Designing a nanobody against an HMA domain protein

A negatively charged aspartate sat in the middle of the site, on a strand with small nonpolar side chains nearby and a loop carrying methionine and proline alongside. This was the surface offered to a nanobody by the target, an HMA domain-containing protein from the Microgenomates group. Every structure and binding outcome here came from computation, and nothing was measured.

The target sequence: MKTGRAEAEGADAEANSMSEPHIQTVRISGITCGACVRLITRKLSQMEEVDAVVSVDLNGLVHAAVNKTCTEEDFEQALTGTLYTVESIQ

The starting nanobody: QVQLQESGGGLVQAGGSLRLSCAASGSITFPIRDGWYRQAPGKEREFVAAIIQNGRIRYADSVKGRFTISRDNAKNTVYLQMNSLKPEDTAVYYCAVSEFGGRISTYWGQGTQVTVSS

Here is the predicted structure of the unmutated complex.
Amino acid sequence: MKTGRAEAEGADAEANSMSEPHIQTVRISGITCGACVRLITRKLSQMEEVDAVVSVDLNGLVHAAVNKTCTEEDFEQALTGTLYTVESIQ
Amino acid sequence: QVQLQESGGGLVQAGGSLRLSCAASGSITFPIRDGWYRQAPGKEREFVAAIIQNGRIRYADSVKGRFTISRDNAKNTVYLQMNSLKPEDTAVYYCAVSEFGGRISTYWGQGTQVTVSS
Repeated sequence: MKTGRAEAEGADAEANSMSEPHIQTVRISGITCGACVRLITRKLSQMEEVDAVVSVDLNGLVHAAVNKTCTEEDFEQALTGTLYTVESIQ
Repeated sequence: QVQLQESGGGLVQAGGSLRLSCAASGSITFPIRDGWYRQAPGKEREFVAAIIQNGRIRYADSVKGRFTISRDNAKNTVYLQMNSLKPEDTAVYYCAVSEFGGRISTYWGQGTQVTVSS
């Protein structure tokens, strides 16, 4: 927990290895059906940085709860071997 | 809303064991993470263990092999089994539950004192 720091000076790396989750919103191209939604959910959930995939809609918008802010490249790597590509991160 | 009821803290000799429980009540919309954190006097609150939404488990390096986090879904309760306790494990232990309901909300237990004597 690193919200309101009271005495945080040189925090132990072990103590700060996992931050509170926050939402990243990712736009992904190629989503056309429910099977696409399930596959993308599975792929993104495998990322060490992702605690949960909260939603994937048919308009290409993905909400991911992450423990560490990810880059477009990070999300693209998780989708390797699929037809889906990352358009942007909000 | 989620309410968390912690139990299981106390005083124990080094090398001993304790089991912490965190019973959750109320409605959870979309679970993200169940976790345990601790704060020793004069130190920042630190991560101890978590169960992620998809079942994956993470531990801080300082507790790996000694602590085990688990969850009983029927009882909506998260446990932290603490074995081979050391004086440096002395801290107030907090459970935390994060969920998504339009935004992420994190709920905290009251904290339970664990004291490990040498």

Residues are numbered straight along each chain, without an antibody numbering scheme. In the starting model, the binder's Arg33 in CDR1 formed a salt bridge with that aspartate, the target's Asp51. CDR2 reached toward the target's Ser45 to Ala52 stretch, while CDR3 lay against its Pro21 to Ile23 stretch and Val54. A script chose the mutations, all in the binder, and each trial was compared with the current lead, initially this starting design.

1. Binding after mutating Gln53 to Gly and Phe100 to Tyr was predicted to be about the same. In CDR2, Gln53 had rested against the target's Ala52, whereas glycine only grazed Asp51. In CDR3, tyrosine covered the target's Ile23 and Val54 as phenylalanine had, as might be expected of a similar ring. Neither mutation was kept.

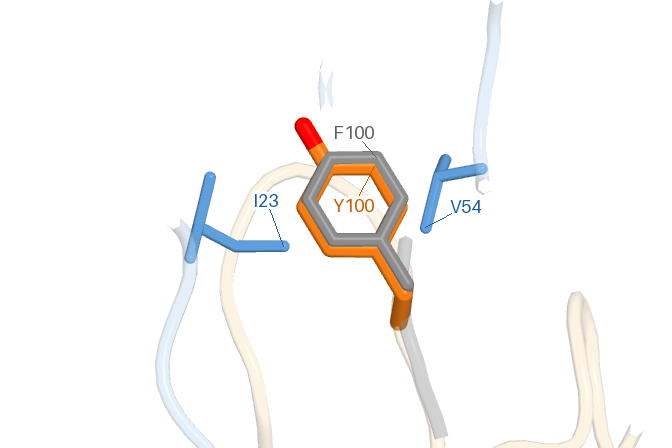
Phe100 to Tyr beside Ile23 and Val54, with the old side chain in gray, the new one in orange and target residues in blue. Only one of the repeated predictions is pictured each time, with dashes for its possible hydrogen bonds; the text follows the consensus of the predictions, so the two can differ.

2. The binder bearing Asn54 to Arg and Phe100 to Tyr was predicted to stick to the target better than the current lead. Position 54 in CDR2 gave up a hydrogen bond to the target's Ser45 backbone for light contact with Thr41, Arg42 and Ser45. Tyr100 kept the old ring's partners, and the binder's Gln53 gained a hydrogen bond to the target's Val53 backbone. That bond may have helped, though neither mutation was tested alone. Both were carried forward.

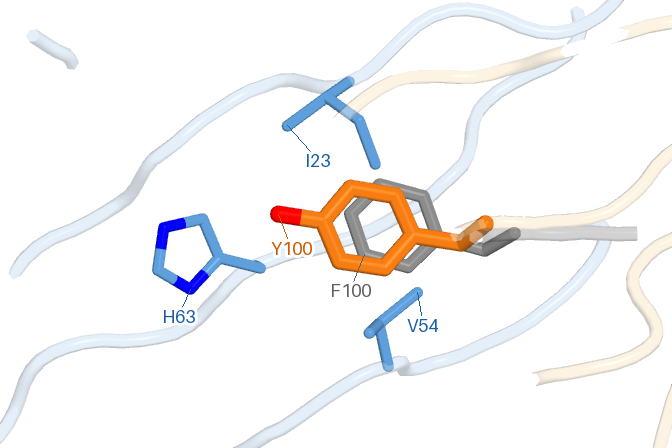
Phe100 to Tyr with the target's Ile23, Val54 and His63.

3. The sequence containing Ile104 to Val bound the target more tightly in the prediction. This CDR3 residue touched the target's Pro21, His22 and Ile23 both before and after, while the binder's Arg58 gained a hydrogen bond to the target's Val50 backbone. Valine is one carbon smaller and still nonpolar, so it perhaps let the binder settle more comfortably. It joined the current lead.

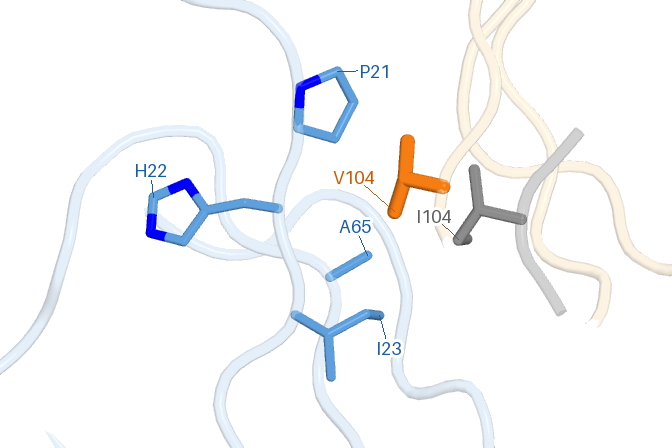
Ile104 to Val with the target's Pro21, His22, Ile23 and Ala65.

4. Modelled binding after Ser98 to Asn and Glu99 to Leu, both in CDR3, was stronger. Asparagine lay against the target's Pro21 as serine had, and position 99 had no lasting target contact in either form. Elsewhere, the binder's Arg54 settled against the target's Arg42 despite their like charges. These contacts did not clearly explain the gain. Both mutations were kept.

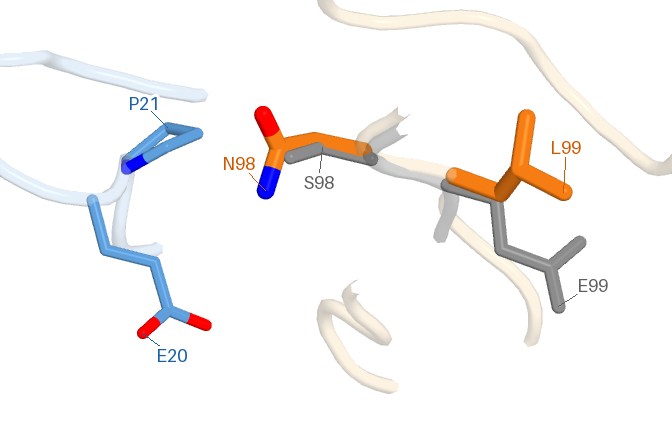
Ser98 to Asn and Glu99 to Leu near the target's Glu20 and Pro21.

5. The binder bearing Gln53 to Tyr and Arg54 to Trp was expected to stick far worse than the current lead. Gln53 had lain along the target's Ala52 and Val53, with a backbone-to-backbone hydrogen bond to Asp51 and a bond to the Val53 backbone. Tyrosine retained only the Ala52 contact, and tryptophan left Arg42 to brush Ser45. Two bulky rings probably fitted poorly along this strand, and both were dropped.

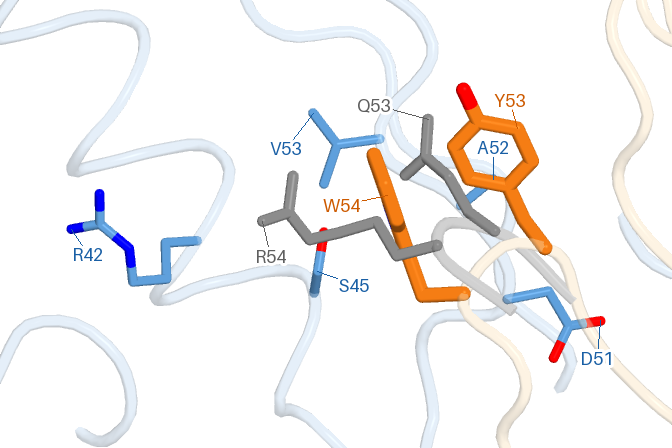
Gln53 to Tyr and Arg54 to Trp with the target's Arg42, Ser45, Asp51, Ala52 and Val53.

6. The sequence containing Ile32 to Asn and Thr106 to Pro was predicted to bind far more loosely, and it had no reliable placement on the target. Ile32 in CDR1 had nestled among the target's Pro21, Ala52 and Ala65, a nonpolar patch ill suited to an amide. Thr106 in CDR3 had hydrogen-bonded to the target's Glu20, which proline cannot do. Either loss could have been responsible, and the current lead stood.

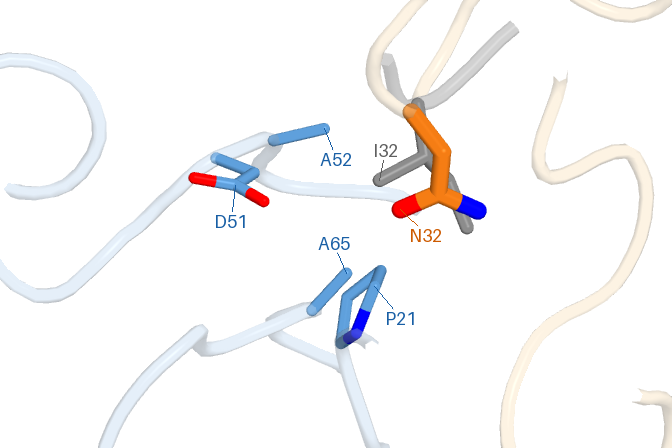
Ile32 to Asn, overlaid on the earlier design's pose, with the target's Pro21, Asp51, Ala52 and Ala65.

7. Binding after Ile52 to Asn and Gln53 to Ile was computed to be weaker. In CDR2, asparagine stayed against the target's Asp51, but Ile53 touched only Ala52 and lacked glutamine's hydrogen bonds to the strand. The binder's Arg54 and Arg56 also changed partners, with Arg56 losing its bond to the target's Ser45 backbone. A disturbed hydrogen-bond network seemed the likely cost, and the pair was set aside.

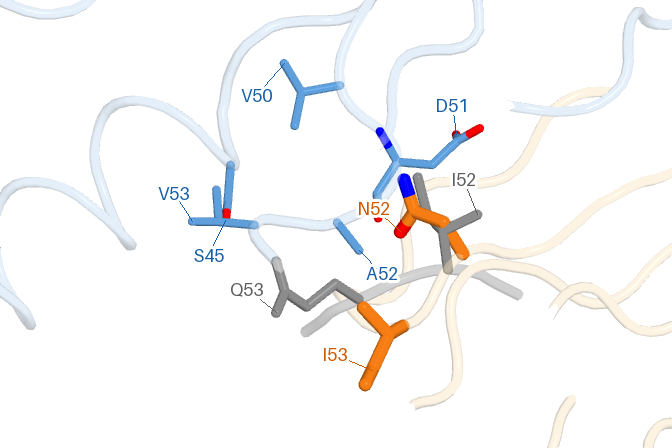
Gln53 to Ile and Ile52 to Asn with the target's Ser45, Val50, Asp51, Ala52 and Val53.

8. The binder bearing Gln53 to His and Arg54 to Asn was predicted to hold the target far worse than the current lead. Asn54 left the target's Arg42 and recovered its original bond to the Ser45 backbone, but histidine kept only the Ala52 contact. Although polar, its ring apparently could not stand in for glutamine's flexible amide here. Neither mutation was retained.

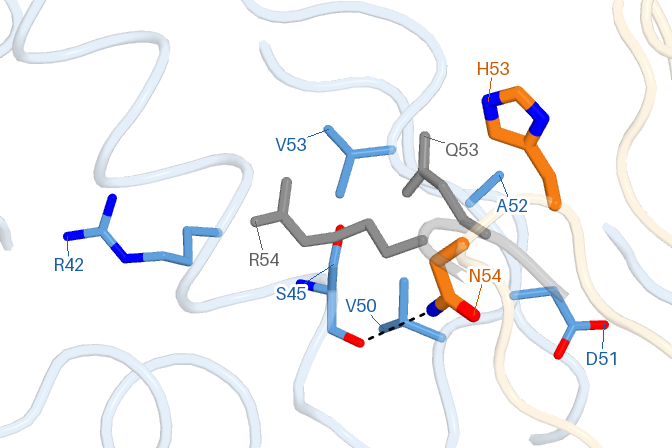
Gln53 to His and Arg54 to Asn with the target's Arg42, Ser45 and Val50 through Val53.

9. The sequence containing Phe30 to Leu and Val104 to Phe bound far more loosely in the model, with no dependable pose. Phe30 in CDR1 had covered the target's Val54, and Val104 had sat against its Pro21 and Ile23. Since shrinking position 104 had helped earlier, a large ring plausibly crowded it, though the leucine may have contributed. Both were discarded.

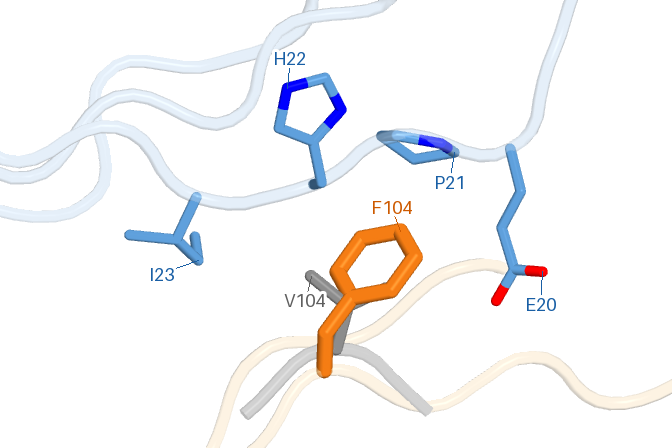
Val104 to Phe, overlaid on the earlier design's pose, with the target's Glu20 through Ile23.

10. Predicted binding after Phe30 to Arg and Thr106 to Ile was far weaker. Arginine still touched the target's Val54 and added a bond to its backbone, while isoleucine traded the Glu20 hydrogen bond for contact with Pro21. The whole binder shifted, pulling its Ile32 off the target's Pro21 and Ala65, and its Arg33 off Met18. The new hydrogen bonds seemingly did not repay the lost nonpolar contacts, so the current lead remained.

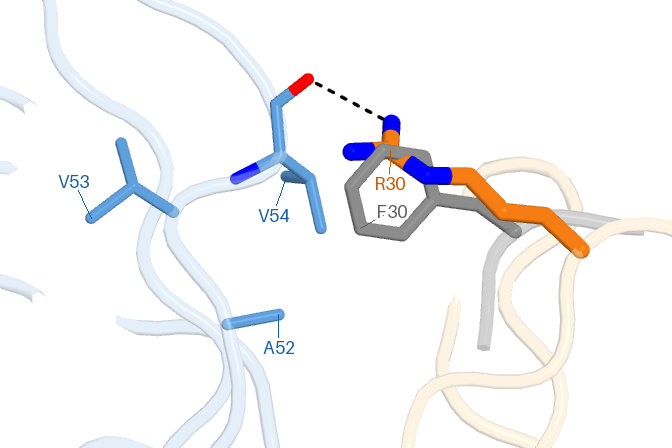
Phe30 to Arg with the target's Ala52, Val53 and Val54.

11. The binder bearing Arg54 to Thr and Arg58 to Val was expected to stick worse than the current lead. Threonine moved from the target's Arg42 to Ser45. Arg58 in CDR2 had lain against the target's Met18 and gripped Glu48 through a salt bridge and a backbone hydrogen bond, whereas the short, uncharged valine touched only Ala15. The binder's Gln53 also lost its strand bonds, suggesting that these CDR2 contacts supported one another. The mutations were dropped.

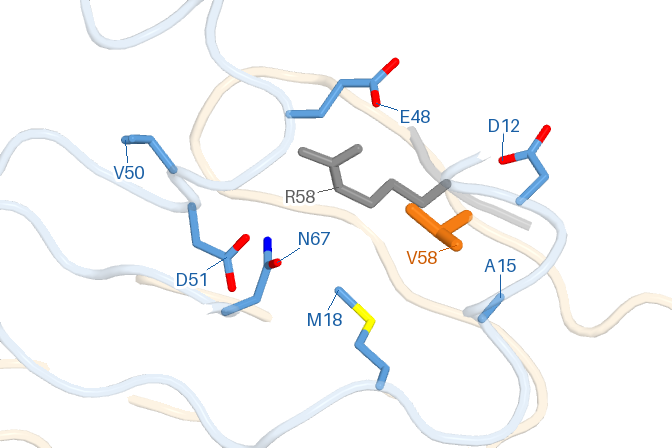
Arg58 to Val among target residues including Ala15, Met18, Glu48 and Asp51.

12. The sequence containing Phe30 to Pro and Ile32 to Glu was predicted to bind far more loosely, and the model could not place it with confidence. Proline removed the ring from the target's Val54 and would restrict the CDR1 backbone. Glutamate would bring a negative charge into the target's nonpolar Pro21, Ala52 and Ala65 patch, near the acidic Asp51. Both were plausible liabilities, and neither was kept.

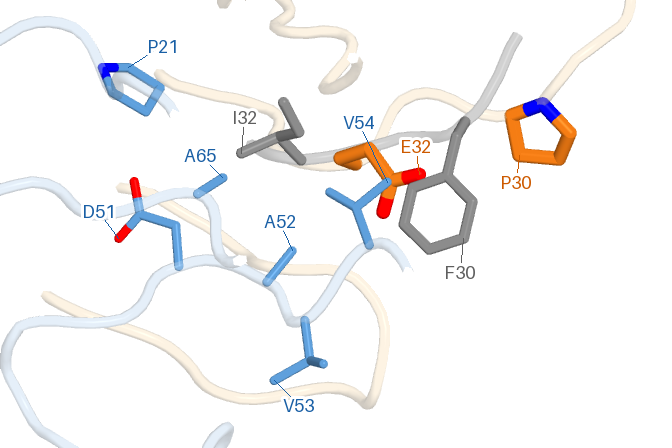
Ile32 to Glu and Phe30 to Pro, overlaid on the earlier design's pose, with the target's Pro21, Asp51 through Val54 and Ala65.

13. Binding after Phe30 to Leu and Arg33 to Asn was modelled as far weaker, again without a trustworthy pose. Besides pairing with the target's Asp51, Arg33 had lain along Met18 and Pro21 and hydrogen-bonded to the Ser19 backbone. Asparagine has neither that reach nor that charge, a likely problem on top of losing the Phe30 ring from the target's Val54. The current lead was unchanged.

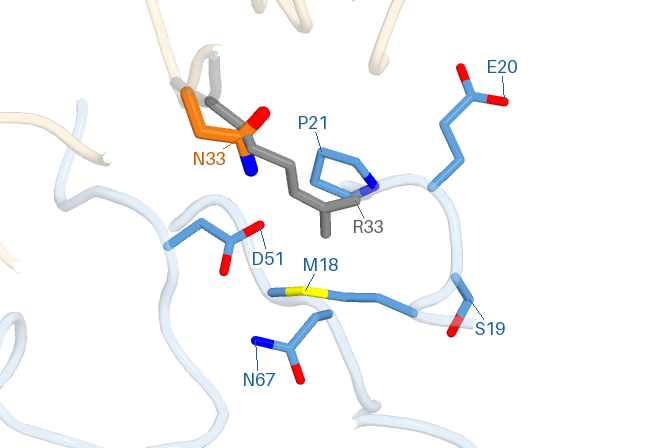
Arg33 to Asn, overlaid on the earlier design's pose, with the target's Met18 through Pro21, Asp51 and Asn67.

14. The binder bearing Phe30 to Leu and Arg58 to Thr was predicted to stick far worse than the current lead. Leucine still reached the target's Val54 and threonine still touched Met18, but the Glu48 interactions vanished. The binder's Gln53 lost its strand bonds, as it had when Arg58 became valine. That recurrence pointed toward Arg58 without clearing the leucine, and both mutations were left behind.

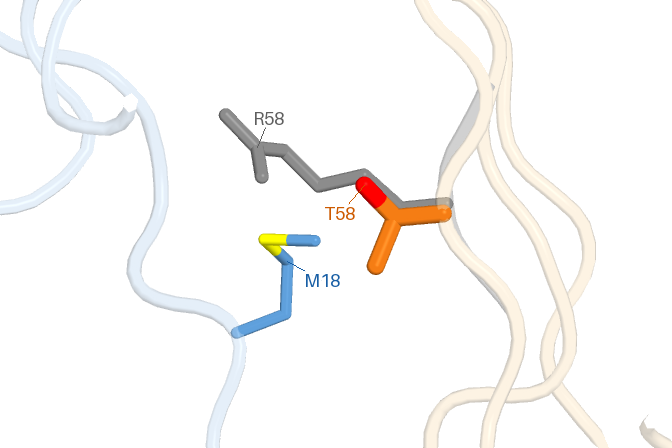
Arg58 to Thr beside the target's Met18, with the old binder overlaid on the new pose.

15. The sequence containing Ile52 to Leu and Tyr59 to Phe bound with about unchanged tightness in the prediction. Leucine kept the contact with the target's Asp51 and added Met18, while position 59 lost only a glancing touch on Ala15. These conservative CDR2 swaps appeared to be tolerated, with small changes around the binder's Arg56 and Arg58. They were not carried forward.

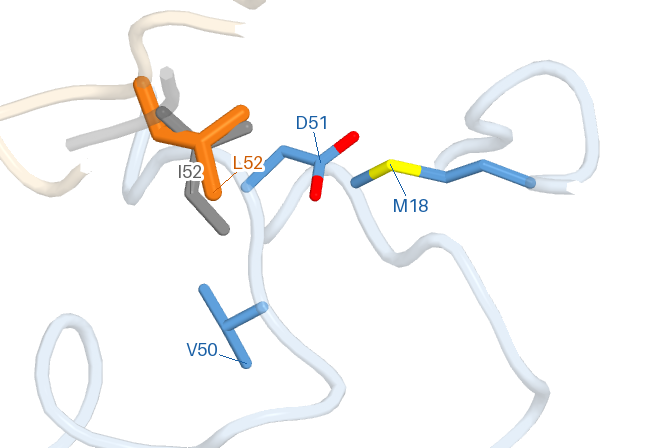
Ile52 to Leu with the target's Met18, Val50 and Asp51.

16. Computed binding after Pro31 to Leu and Tyr59 to Ala was about the same. Pro31 in CDR1 had only skimmed the target's Ala52, as Tyr59 had skimmed Ala15, and neither replacement made lasting contact. The binder's Ile32 also slipped off Ala52. Both mutated positions were probably too peripheral to matter much, and the current lead stayed.

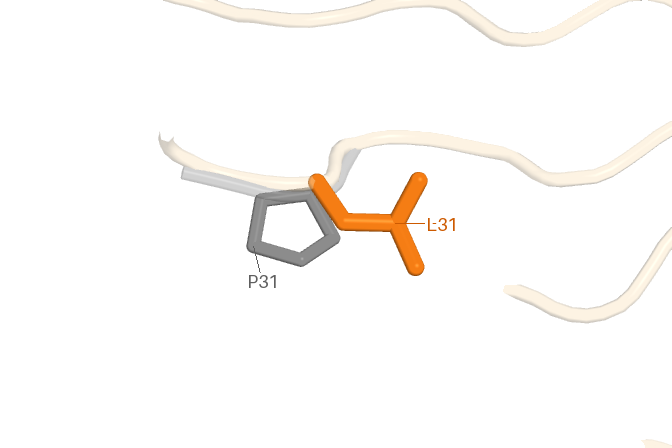
Pro31 to Leu, with no target residue close enough to be drawn.

17. The binder bearing Phe30 to Trp and Arg33 to His was expected to stick far worse than the current lead, and no convincing pose emerged. Histidine is shorter than arginine and mostly uncharged, making it an unlikely substitute between the target's Ser19 and Asp51. Tryptophan may also have been too large beside the target's Val54. Neither was adopted.

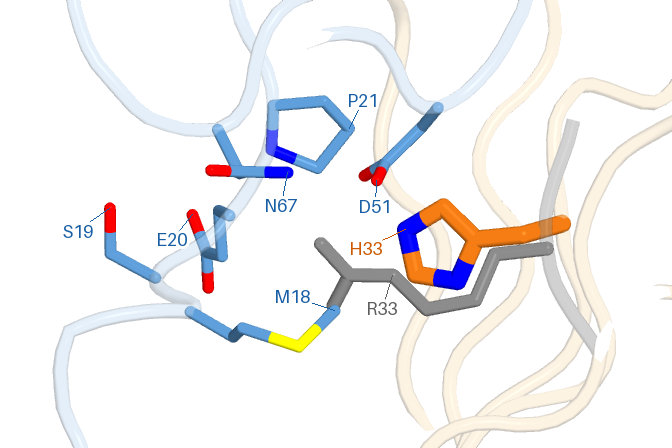
Arg33 to His, overlaid on the earlier design's pose, with the target's Met18 through Pro21, Asp51 and Asn67.

18. The sequence containing Gln53 to Tyr and Arg54 to Asn was predicted to bind far more loosely. Asn54 again swapped the target's Arg42 for a bond to the Ser45 backbone, but this time tyrosine made no stable target contact at all. Losing glutamine's hold on the strand was the probable cause, although every ring tried at 53 came with the removal of Arg54. The pair was dropped.

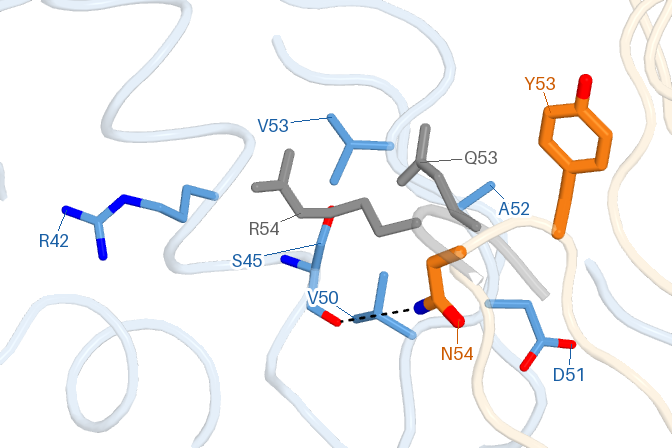
Gln53 to Tyr and Arg54 to Asn with the target's Arg42, Ser45 and Val50 through Val53.

19. Binding after Phe30 to Gly and Asn98 to Phe was predicted to be weaker. Glycine lost the contact with the target's Val54, while Phe98 spread across Pro21 and Glu20. The binder's Arg56 also lost a bond to the target's Met47 backbone. The added CDR3 contact apparently did not offset these losses, though the binder could still dock without a ring at 30. Neither mutation was kept.

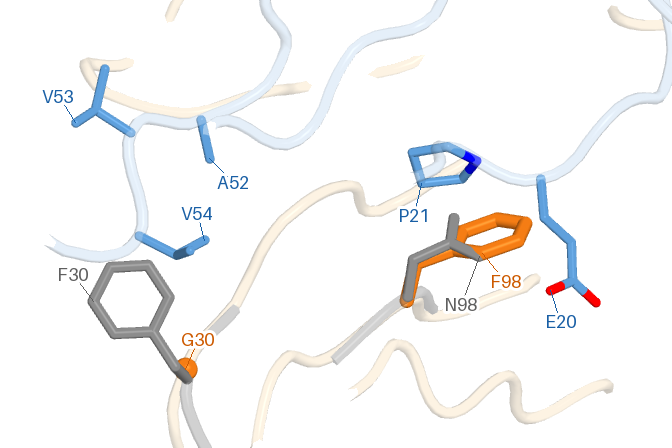
Asn98 to Phe and Phe30 to Gly with the target's Glu20, Pro21, Ala52, Val53 and Val54.

The best design overall was the one from trial 4, carrying Asn54 to Arg, Ser98 to Asn, Glu99 to Leu, Phe100 to Tyr and Ile104 to Val. Its predicted binding was far better than that of the starting nanobody, and its interface was modelled with confidence.

The final sequence: QVQLQESGGGLVQAGGSLRLSCAASGSITFPIRDGWYRQAPGKEREFVAAIIQRGRIRYADSVKGRFTISRDNAKNTVYLQMNSLKPEDTAVYYCAVNLYGGRVSTYWGQGTQVTVSS

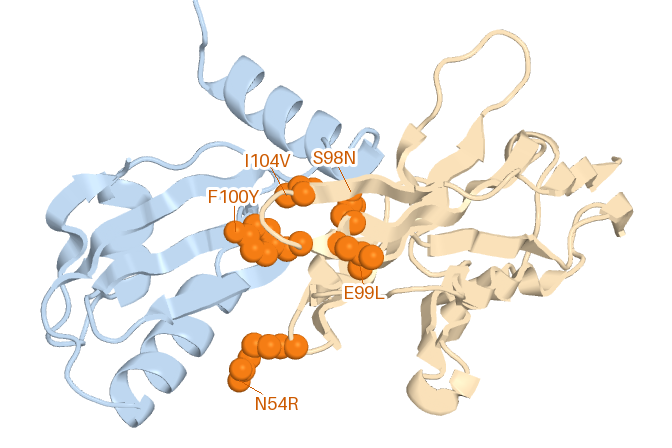
The whole final complex, with the target in pale blue, the binder in pale orange and side chains that differ from the start as orange spheres.

For this target, the predictions favored nonpolar contacts supported by well-placed arginines. In CDR1, that meant Phe30 over the target's Val54, a nonpolar Ile32 in its Pro21, Ala52 and Ala65 patch, and the long, positive Arg33 linking its Ser19 backbone to Asp51. In CDR2, it meant a flexible, polar Gln53 along the target's strand, Arg56 bonding to its backbone from Ser45 to Met47, and Arg58 pairing with its Glu48. The binder's Arg54 belonged to the favored combination despite facing another positive charge.

In CDR3, the predictions favored an aromatic ring at 100 against the target's Ile23 and Val54, a small nonpolar residue at 104 against Pro21 and Ile23, and a hydrogen-bond donor at 106 for Glu20. Only the preference for valine over isoleucine at 104 was tested alone, so the other preferences remain inferences from paired mutations or modelled contacts. Binder positions 31 and 59 looked permissive, and 52 accepted leucine. The predictions argued against replacing Phe30, putting polar or charged residues at 32, placing rings at 53 or 104, and trading Arg33 or Arg58 for shorter, neutral side chains.